# Substitutions in an antibody Fv designed against KhpA

The target was the bacterial RNA-binding protein KhpA: MNYKDLVDYMVKSLVDHPDEVEIREVEGEKSTILELRVTKEDIGKVIGKHGRIARAIRTIINASATKSGKRVVLEILD

The starting Fv, numbered sequentially along each chain, was: VH: QVQLVQSGAEVKKPGASVKVSCKAFGYTFTSGLIHWVRQAPGQGLEWVGWIYPYTDDTNYAQKFQGRVTMTRDTSISTAYMELSRLRSDDTAVYYCARGVFRDNKGNIWGQGTMVTVSS VL: DIQMTQSPSSVSASVGDRVTIACRASESVSSELNWYQQRPGKAPQLLIYAASNLASGVPSRFSGSGSGTDFTLTINSLQPEDFATYYCQQDYSTPWTFGGGTKLEIK

Folding the sequences together gives this model.
């Protein structure tokens, strides 16, 4: 399971419109950027109160990425 | 409303360097990649690379690796592209462009910066 | 690198005509194919993204189709303002690459 699939699974479990979840992987020199788009109505469900859910997702992704040697960064798109 | 405004035209000699700026207006500068694309006179479009303003990470086309440096200053919402050891075939209009995932509301291009390299 | 081959390199047509421009990728880009319009002396402007989605403010006479390696831009009922050069571009992988362009000339 790669990072894209991991985020896809977690986000689809949180949102009301899982069929509108889109994730794109972009490779930089020092990181892999996951660009996440959800519906406007679902953004709050992914970010969570005071950013707690987004922070938890980022923590999990960082733990999964340590074997690759590259940082994984989640970008939540409006 | 949403704009990318680039610095003015430059004339350079071979061997010099040029630094082009791209100032963002009307959106959160750290959201999304900034791409640099060039176009030689009468020619097509050529991708130079991108910078991610949030992390300062970059990706450069292999052709430019070692000669291009992309940076940004988030306090003034500005991206930069510096190209060194200029040669005459670097003569082109240089564009910055903001692209987003699949929604094109933030896909905007700067007006272009002409860089002329002549001996 | 994924090479983008665009055809024709130029086309001459009359107002009201239907014009079709082809773009072929050297390997699959899924649906990650964009079309741009560029007027002389201006920056490119996005027309179509993700193969078939019309960009904001673009007239409905423009459409895109295709997936994988073969893509088409179609202009129905050509207008005088459509005189420009058109580029396809893949954003599936880096380096992002463009077609060589198609110059549309109106008779």
């Amino acid at each position: 399971m790669n990072y894209k699939d991991l985020v896809d699974y977690m986000v689809k479990s949180l949102v009301d419109h899982p069929d509108e979840v889109e994730i794109r992987e972009v490779e930089g020199e020092k990181s892999t950027i996951l660009e996440l788009r959800v519906t406007k109505e679902d953004i709050g469900k992914v970010i969570g109160k005071h950013g707690r859910i987004a922070r938890a997702i980022r923590t999990i992704i960082n733990a999964s990425a340590t074997k690759s040697g590259k940082r994984v960064v989640l970008e939540i798109l409006d | 409303q949403v704009q990318l405004v680039q610095s003015g035209a430059e004339v350079k000699k071979p061997g010099a360097s040029v630094k082009v700026s791209c100032k963002a207006f009307g959106y959160t500068f750290t959201s999304g990649l900034i791409h640099w694309v060039r176009q030689a006179p009468g020619q097509g479009l050529e991708w130079v690379g991108w910078i991610y303003p949030y992390t300062d990470d970059t990706n450069y086309a292999q052709k430019f690796q070692g000669r291009v440096t992309m940076t940004r200053d988030t306090s003034i919402s500005t991206a930069y592209m510096e190209l060194s050891r200029l040669r005459s075939d670097d003569t082109a209009v240089y564009y910055c462009a903001r692209g987003v995932f699949r929604d094109n509301k933030g896909n905007i291009w700067g007006q272009g910066t002409m860089v002329t390299v002549s001996s | 690198d994924i090479q983008m081959t665009q055809s024709p390199s130029s086309v001459s047509a009359s107002v009201g005509d239907r014009v079709t421009i082809a773009c072929r990728a050297s390997e699959s880009v899924s649906s990650e194919l964009n079309w741009y319009q560029q007027r002389p002396g201006k920056a490119p402007q996005l027309l179509i993204y993700a193969a078939s989605n019309l960009a904001s403010g673009v007239p409905s006479r423009f459409s895109g189709s295709g997936s994988g390696t073969d893509f088409t831009l179609t202009i129905n009922s050509l207008q005088p303002e459509d005189f420009a050069t058109y580029y396809c571009q893949q954003d599936y992988s880096t380096p992002w690459t463009f077609g060589g362009g198609t110059k549309l000339e109106i008779k």

All structures and binding effects here were predicted by computation, not measured.

## 1. VH V100D and R102N

Both substitutions were in CDR-H3. VH Val100 had no consistent target contact, while VH Arg102 lay against target Glu22 and formed a salt bridge with it, close to the like charge of target Arg37.

Here's what the pair did to this binder: it sharply lowered predicted affinity. No reliable complex emerged, so the starting design remained the running best. Losing the salt bridge may have hurt, as may adding an aspartate near an acidic surface.

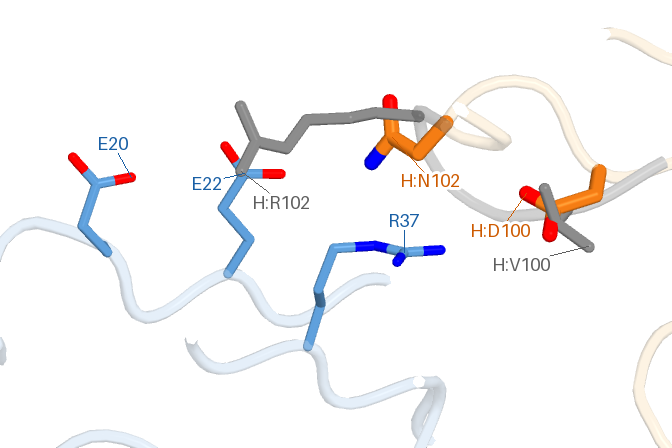
VH V100D and R102N overlaid on the earlier pose, with old side chains in gray, new ones in orange, and target Glu20, Glu22 and Arg37 in blue. The close-ups each come from a single predicted structure, whose polar contacts are dashed; the discussion ignores those that don't recur across predictions.

## 2. VH Y52V

VH Tyr52, in CDR-H2, rested against target Ile33, Val73 and Glu75 and hydrogen-bonded to that glutamate.

The Y52V variant was expected to bind far more weakly than the running best, and was dropped. Its placement on the target was uncertain. Valine is probably too short to cover this hydrophobic strand surface, and it has no hydroxyl to offer the glutamate.

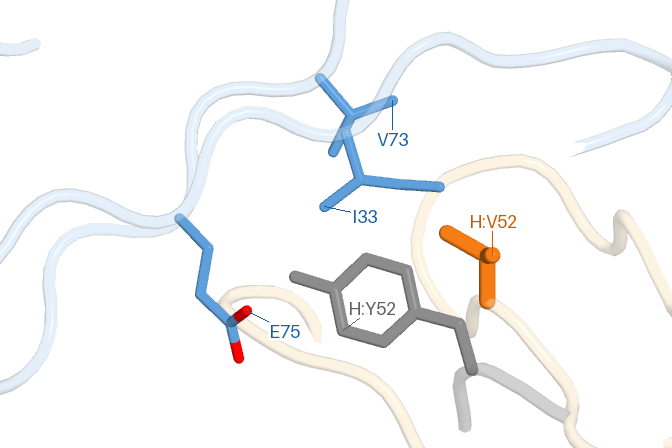
VH Y52V with target Ile33, Val73 and Glu75.

## 3. VH G32H and F101R

VH Gly32 in CDR-H1 only grazed target Glu75. VH Phe101 in CDR-H3 sat against target Glu22, Ile23, Arg24, Arg37 and Leu77.

These substitutions likely made a much looser binder than the running best, and the prediction gave no trustworthy pose. An arginine between the target's arginines could be repelled, and histidine might crowd the space glycine left open. Neither was kept.

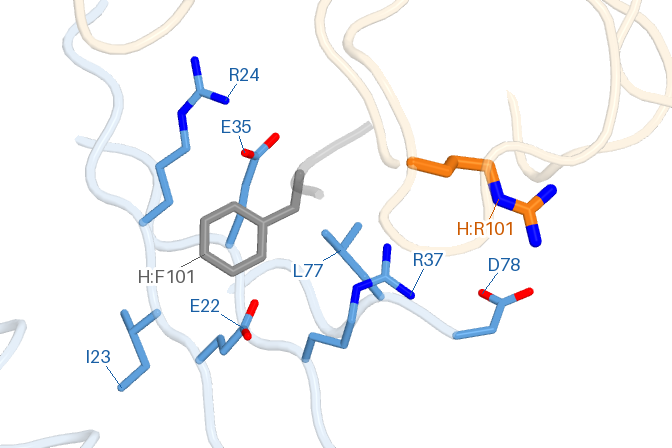
VH F101R superimposed on the earlier pose, near target Glu22, Arg24, Arg37 and Leu77.

## 4. VH Y52L

Leucine replaced VH Tyr52, the ring that covered target Ile33 and Val73 and hydrogen-bonded to target Glu75.

Bottom line on Y52L: poorer predicted binding, so tyrosine stayed. Leucine still touched target Ile33 and Glu75, but lost Val73 and the hydrogen bond. VH Ser31 also lost its bond to target Glu75, while VH Arg102 gained contact with target Arg37. Leucine's longer reach may explain why it cost less than valine.

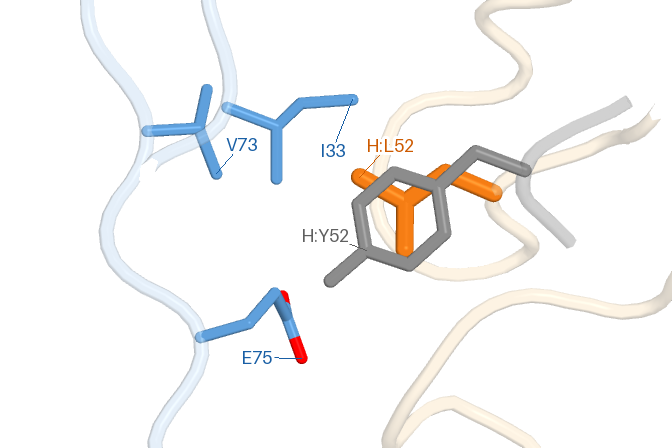
VH Y52L beside target Ile33, Val73 and Glu75.

## 5. VH F101M

This design put a flexible methionine in place of VH Phe101, which contacted the target's Glu22–Arg24 stretch, Arg37 and Leu77.

Here's what F101M did: it left predicted affinity about unchanged, and the running best stood. Methionine kept target Arg37 and Leu77 and traded the Glu22–Arg24 stretch for Glu35. The site apparently accepted another sizeable hydrophobic side chain, even without a ring.

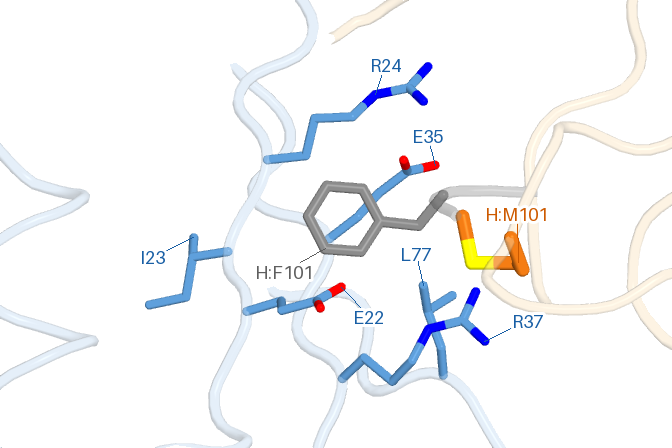
VH F101M among target Glu22, Ile23, Arg24, Glu35, Arg37 and Leu77.

## 6. VH D57Y and VL D91Q

VH Asp57 in CDR-H2 touched target Gly28 and Lys30, and hydrogen-bonded to the target's Glu29, Lys30 and Ser31 backbone and Ser31 side chain. VL Asp91 in CDR-L3 held target Arg24 through packing, a salt bridge and a backbone hydrogen bond.

The variant was predicted to bind far more weakly than the running best and was discarded. It could not be placed with confidence. A small carboxylate suits a loop's backbone NH groups in a way tyrosine probably cannot, and glutamine removed the charge facing target Arg24. Either loss could have dominated.

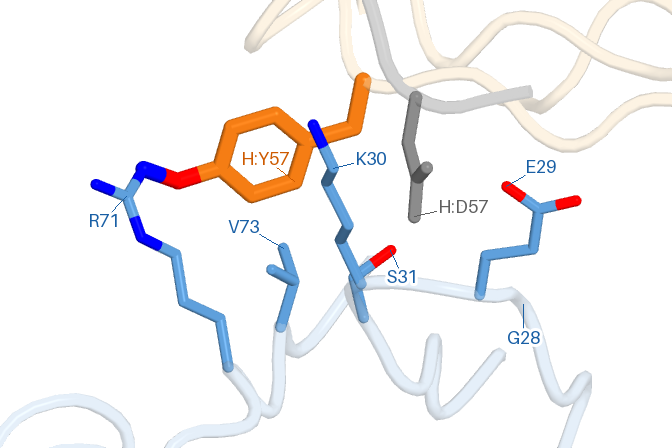
VH D57Y with target Gly28, Glu29, Lys30 and Ser31.

## 7. VH Y52I, R102K and D103N

VH Tyr52 contacted target Ile33, Val73 and Glu75. In CDR-H3, VH Arg102 and Asp103 formed salt bridges with target Glu22 and Arg37, respectively.

By prediction, the trio made a much looser binder than the running best, with no dependable pose, and was not adopted. Isoleucine is beta-branched like valine and may have shared its difficulty at position 52, though the CDR-H3 substitutions could also have contributed.

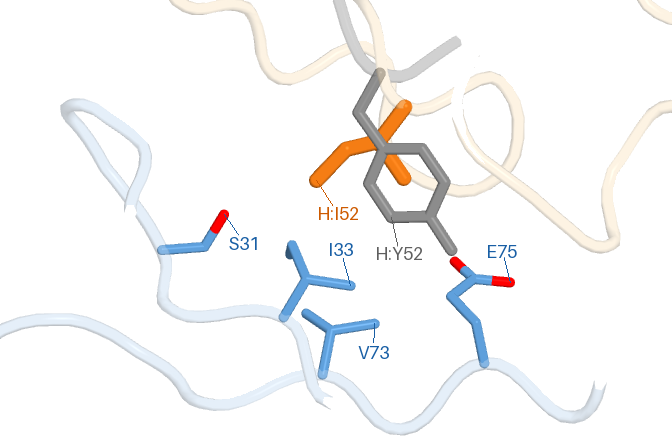
VH Y52I with target Ser31, Ile33, Val73 and Glu75.

## 8. VH S31W, Y54D and F101W

This design changed every VH CDR. VH Ser31 hydrogen-bonded to target Glu75, VH Tyr54 leaned on target Val73, and VH Phe101 occupied the patch around target Arg24 and Leu77.

Bottom line on the combination: much poorer predicted binding, and no change to the running best. Without a credible complex, the cause stayed open. Tryptophan may have been too bulky at position 31, or aspartate a poor partner for valine, and the effect of F101W could not be separated out.

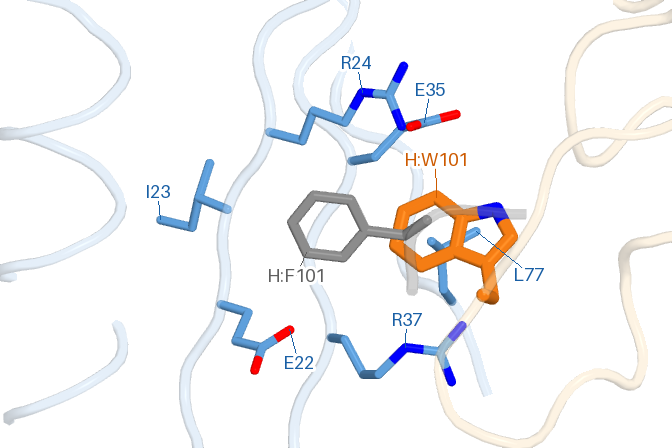
VH F101W laid over the earlier pose, near target Glu22, Arg24, Arg37 and Leu77.

## 9. VH Y52F and R102S

VH Tyr52 donated a hydrogen bond to target Glu75, and VH Arg102 paired with target Glu22.

This variant was expected to show far weaker binding than the running best and was set aside. No convincing pose was found. Phenylalanine retained the ring, so the likely cost was removing partners for two target glutamates at once, in unknown proportions.

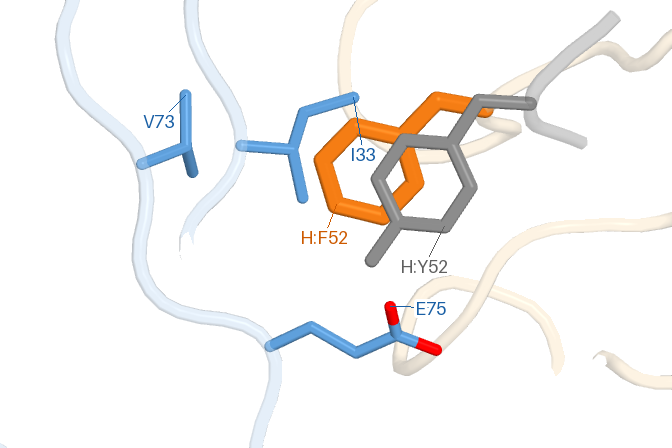
VH Y52F next to target Ile33, Val73 and Glu75.

## 10. VH S31D

The only substitution was at VH Ser31 in CDR-H1, a hydrogen-bond partner of target Glu75.

S31D likely made the Fv a far looser binder than the running best, and the predicted complex was unreliable. Serine, which stayed, can donate a hydrogen bond to a carboxylate. Aspartate normally cannot, and its charge probably repelled the glutamate.

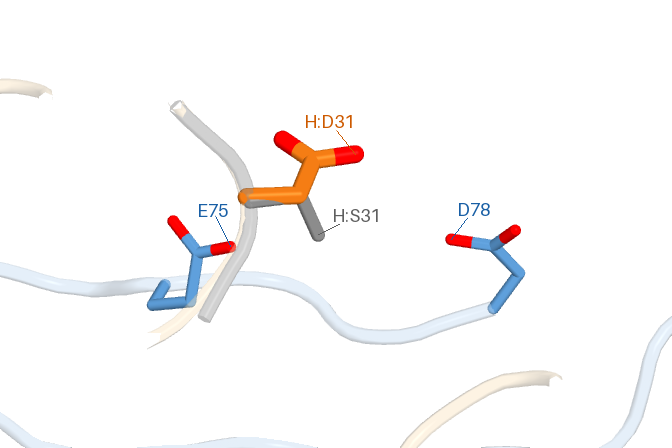
VH S31D overlaid on the earlier pose, with target Glu75 and Asp78.

## 11. VH W50Y, VH D57S and VL D91K

VH Trp50 in CDR-H2 lay across target Val26, Glu27, Gly28 and Ile33. VH Asp57 bonded to the target's Glu29–Ser31 backbone, and VL Asp91 paired with target Arg24.

Bottom line on these three: much poorer computed binding, so none was retained. The binding geometry was unresolved. Plausibly, tyrosine covered less surface, serine could not reproduce the hydrogen-bond network, and lysine put a positive charge against an arginine.

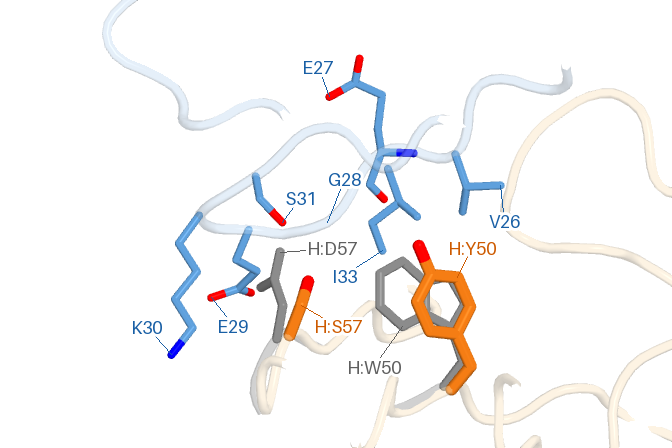
VH W50Y and D57S superimposed on the earlier pose, with target Val26 through Ser31 and Ile33.

## 12. VH T55I

VH Thr55 in CDR-H2 rested on target Val73. Isoleucine kept its branched shape but was larger and nonpolar.

Here's what T55I did: it raised predicted affinity, and this design became the running best. VH Ile55 only brushed target Lys30, Ser31, Arg71 and Val73, while the backbone of VH Asp56 gained a hydrogen bond to target Lys30. The benefit may have come from a small adjustment of the loop, since direct packing did not explain it.

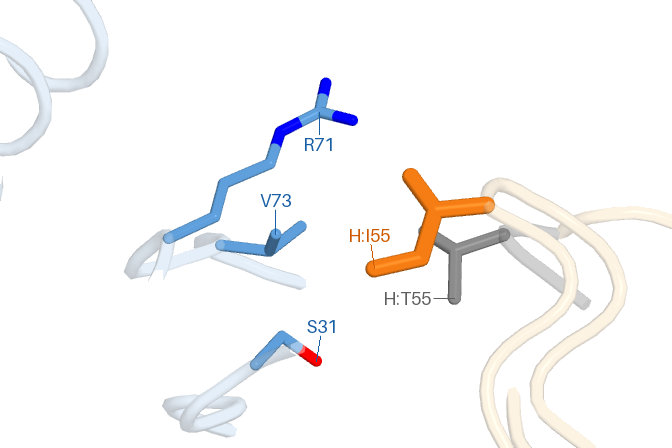
VH T55I with target Ser31, Arg71 and Val73.

## 13. VH F101W and N104D

With T55I in place, VH Phe101 contacted target Glu22, Ile23, Arg24, Glu35 and Leu77. VH Asn104, also in CDR-H3, made no lasting contact.

The variant was predicted to bind more strongly than the running best, and both substitutions were carried forward. VH Trp101 kept those contacts, and its backbone hydrogen-bonded to target Arg37. VH Asp104 still had no stable partner, and VL Asp91 lost its salt bridge to target Arg24. The larger ring may have filled the patch better, although an indirect effect of N104D remained possible. In hindsight, design 8 probably suffered from its other substitutions.

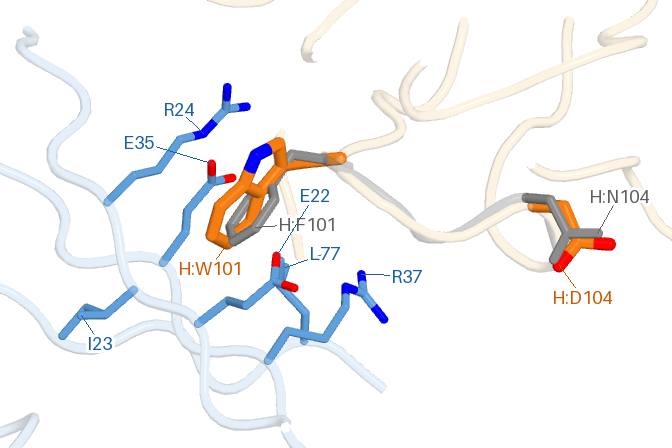
VH F101W and N104D with target Glu22, Ile23, Arg24, Glu35, Arg37 and Leu77.

## 14. VH D56E, G99A and D103N

VH Asp56 in CDR-H2 bonded through its backbone to target Lys30. In CDR-H3, VH Gly99 had no regular target contact, and VH Asp103 formed a salt bridge with target Arg37.

By prediction, this set made a tighter binder, which took over as the running best. VH Glu56 only skimmed target Lys30, VH Ala99 gained no contact, and VH Asn103 lightly touched target Arg37 and Asp78. These contacts did not explain the gain. Alanine might have stiffened the loop, or asparagine eased repulsion near target Asp78.

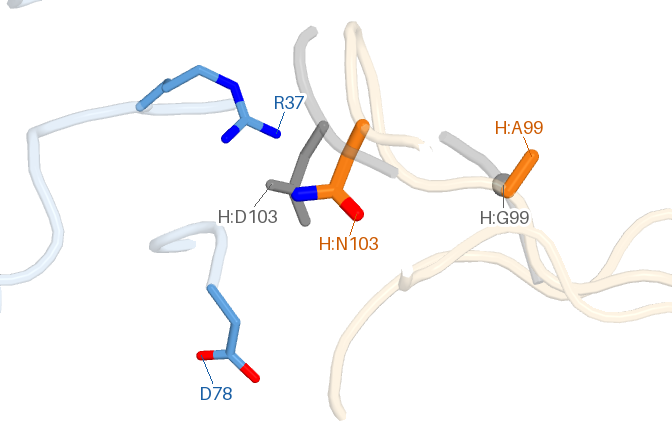
VH G99A and D103N with target Arg37 and Asp78.

## 15. VH Y52F, E56Q and D57L

All three lay in CDR-H2. VH Tyr52 hydrogen-bonded to target Glu75, VH Glu56 grazed target Lys30, and VH Asp57 gripped the target's Gly28–Ser31 segment.

Bottom line on this trio: far poorer predicted binding, with no well-defined pose, so it was dropped. Phenylalanine and leucine cannot make the side-chain hydrogen bonds of the residues they replaced. That seemed a likelier cause than the change at peripheral position 56.

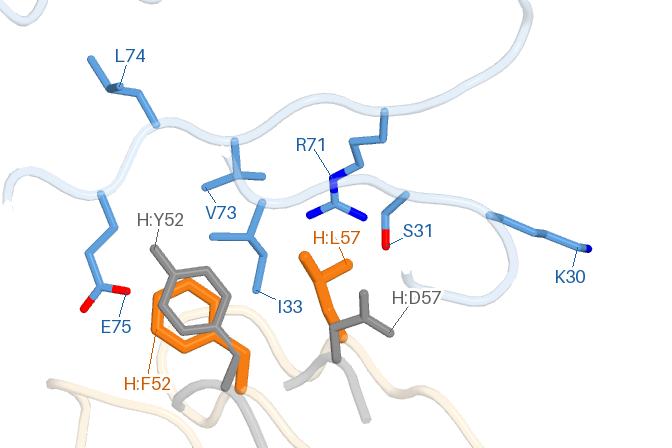
VH Y52F and D57L near target Lys30, Ser31, Ile33, Val73 and Glu75.

## 16. VH W101P

VH Trp101 now lay against target Glu22, Ile23, Arg24 and Leu77, with its backbone bonded to target Arg37.

Here's what W101P did: it greatly lowered predicted affinity, and tryptophan stayed. Proline retained only the contact with target Leu77. It was probably too small to span the patch as phenylalanine, methionine and tryptophan had, and it may also have distorted CDR-H3.

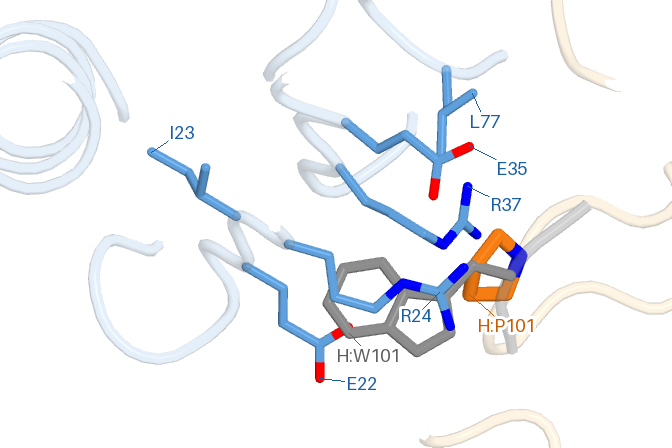
VH W101P among target Glu22, Ile23, Arg24, Arg37 and Leu77.

## 17. VH W101F and N103D

Two starting residues returned, replacing VH Trp101 on the patch around target Arg24 and Leu77, and VH Asn103 at the fringe of target Arg37 and Asp78.

The double reversion was expected to bind more weakly than the running best and was not kept. Yet VH Phe101 preserved tryptophan's contacts, including the backbone hydrogen bond, and VH Asp103 pressed against target Arg37 and restored the salt bridge. The contacts therefore did not account for the loss. A smaller ring or the cost of desolvating aspartate might have contributed.

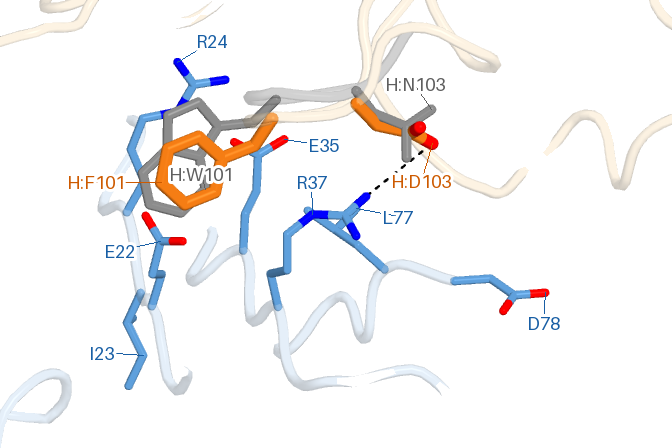
VH W101F and N103D with target Glu22, Arg24, Arg37, Leu77 and Asp78.

## 18. VH I55E, VH W101F and VL Y92E

In the running best, VH Ile55 bonded through its backbone to target Lys30, VH Trp101 covered the patch around target Leu77, and VL Tyr92 in CDR-L3 brushed target Arg24.

By prediction, these made a looser binder, and the running best stood. VH Glu55 kept the backbone bond, touched target Val73 and formed a salt bridge with target Arg71. VH Phe101 added packing against target Glu35 and Arg37 but lost its backbone bond, and VL Glu92 had no persistent contact. The smaller ring, or extra negative charge near a glutamate-rich surface, may have outweighed the new salt bridge.

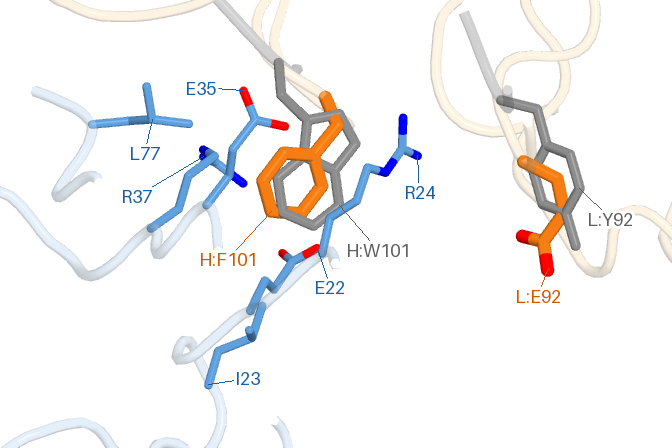
VH W101F and VL Y92E with target Glu22, Arg24, Glu35, Arg37 and Leu77.

## The overall best and what KhpA wants

Design 14 was the overall best, with a confidently modelled interface and far stronger predicted binding than the start. It carried VH T55I, D56E, G99A, F101W, D103N and N104D, with VL unchanged.

Its sequence was: VH: QVQLVQSGAEVKKPGASVKVSCKAFGYTFTSGLIHWVRQAPGQGLEWVGWIYPYIEDTNYAQKFQGRVTMTRDTSISTAYMELSRLRSDDTAVYYCARAVWRNDKGNIWGQGTMVTVSS VL: DIQMTQSPSSVSASVGDRVTIACRASESVSSELNWYQQRPGKAPQLLIYAASNLASGVPSRFSGSGSGTDFTLTINSLQPEDFATYYCQQDYSTPWTFGGGTKLEIK

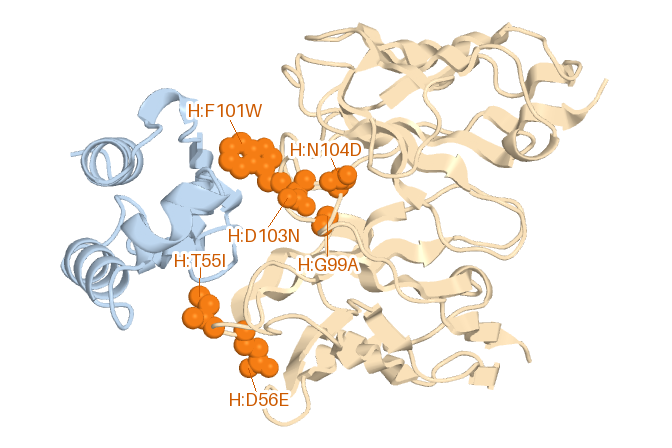
The final complex, with KhpA in pale blue, the Fv in pale orange, and side chains that differ from the start as orange spheres.

The predictions favored keeping the CDR-H2 core. VH Tyr52 supplied a ring for target Ile33 and Val73 and a hydroxyl for target Glu75, and every design that replaced it fared worse. VH Ser31 gave the same glutamate a small, neutral donor. VH Trp50 provided a broad aromatic face, VH Asp57 a carboxylate for the target's Glu29–Ser31 backbone, and VL Asp91 a backbone bond to target Arg24, although these three were changed only in combinations. VH Tyr54 on target Val73 and the bonds from VH Thr58 and Asn59 to the target backbone also persisted.

In CDR-H3, the predictions favored a large hydrophobic residue at VH 101, with tryptophan in the best design, and retaining VH Arg102 opposite target Glu22. The only gain traceable to a single substitution was isoleucine at VH 55, at the edge of the interface.

They argued against an acid at VH 31, aliphatic residues at VH 52, and proline or possibly arginine at VH 101. Nor did they support adding salt bridges for their own sake: predicted binding improved in designs that lost one and declined in designs that gained one.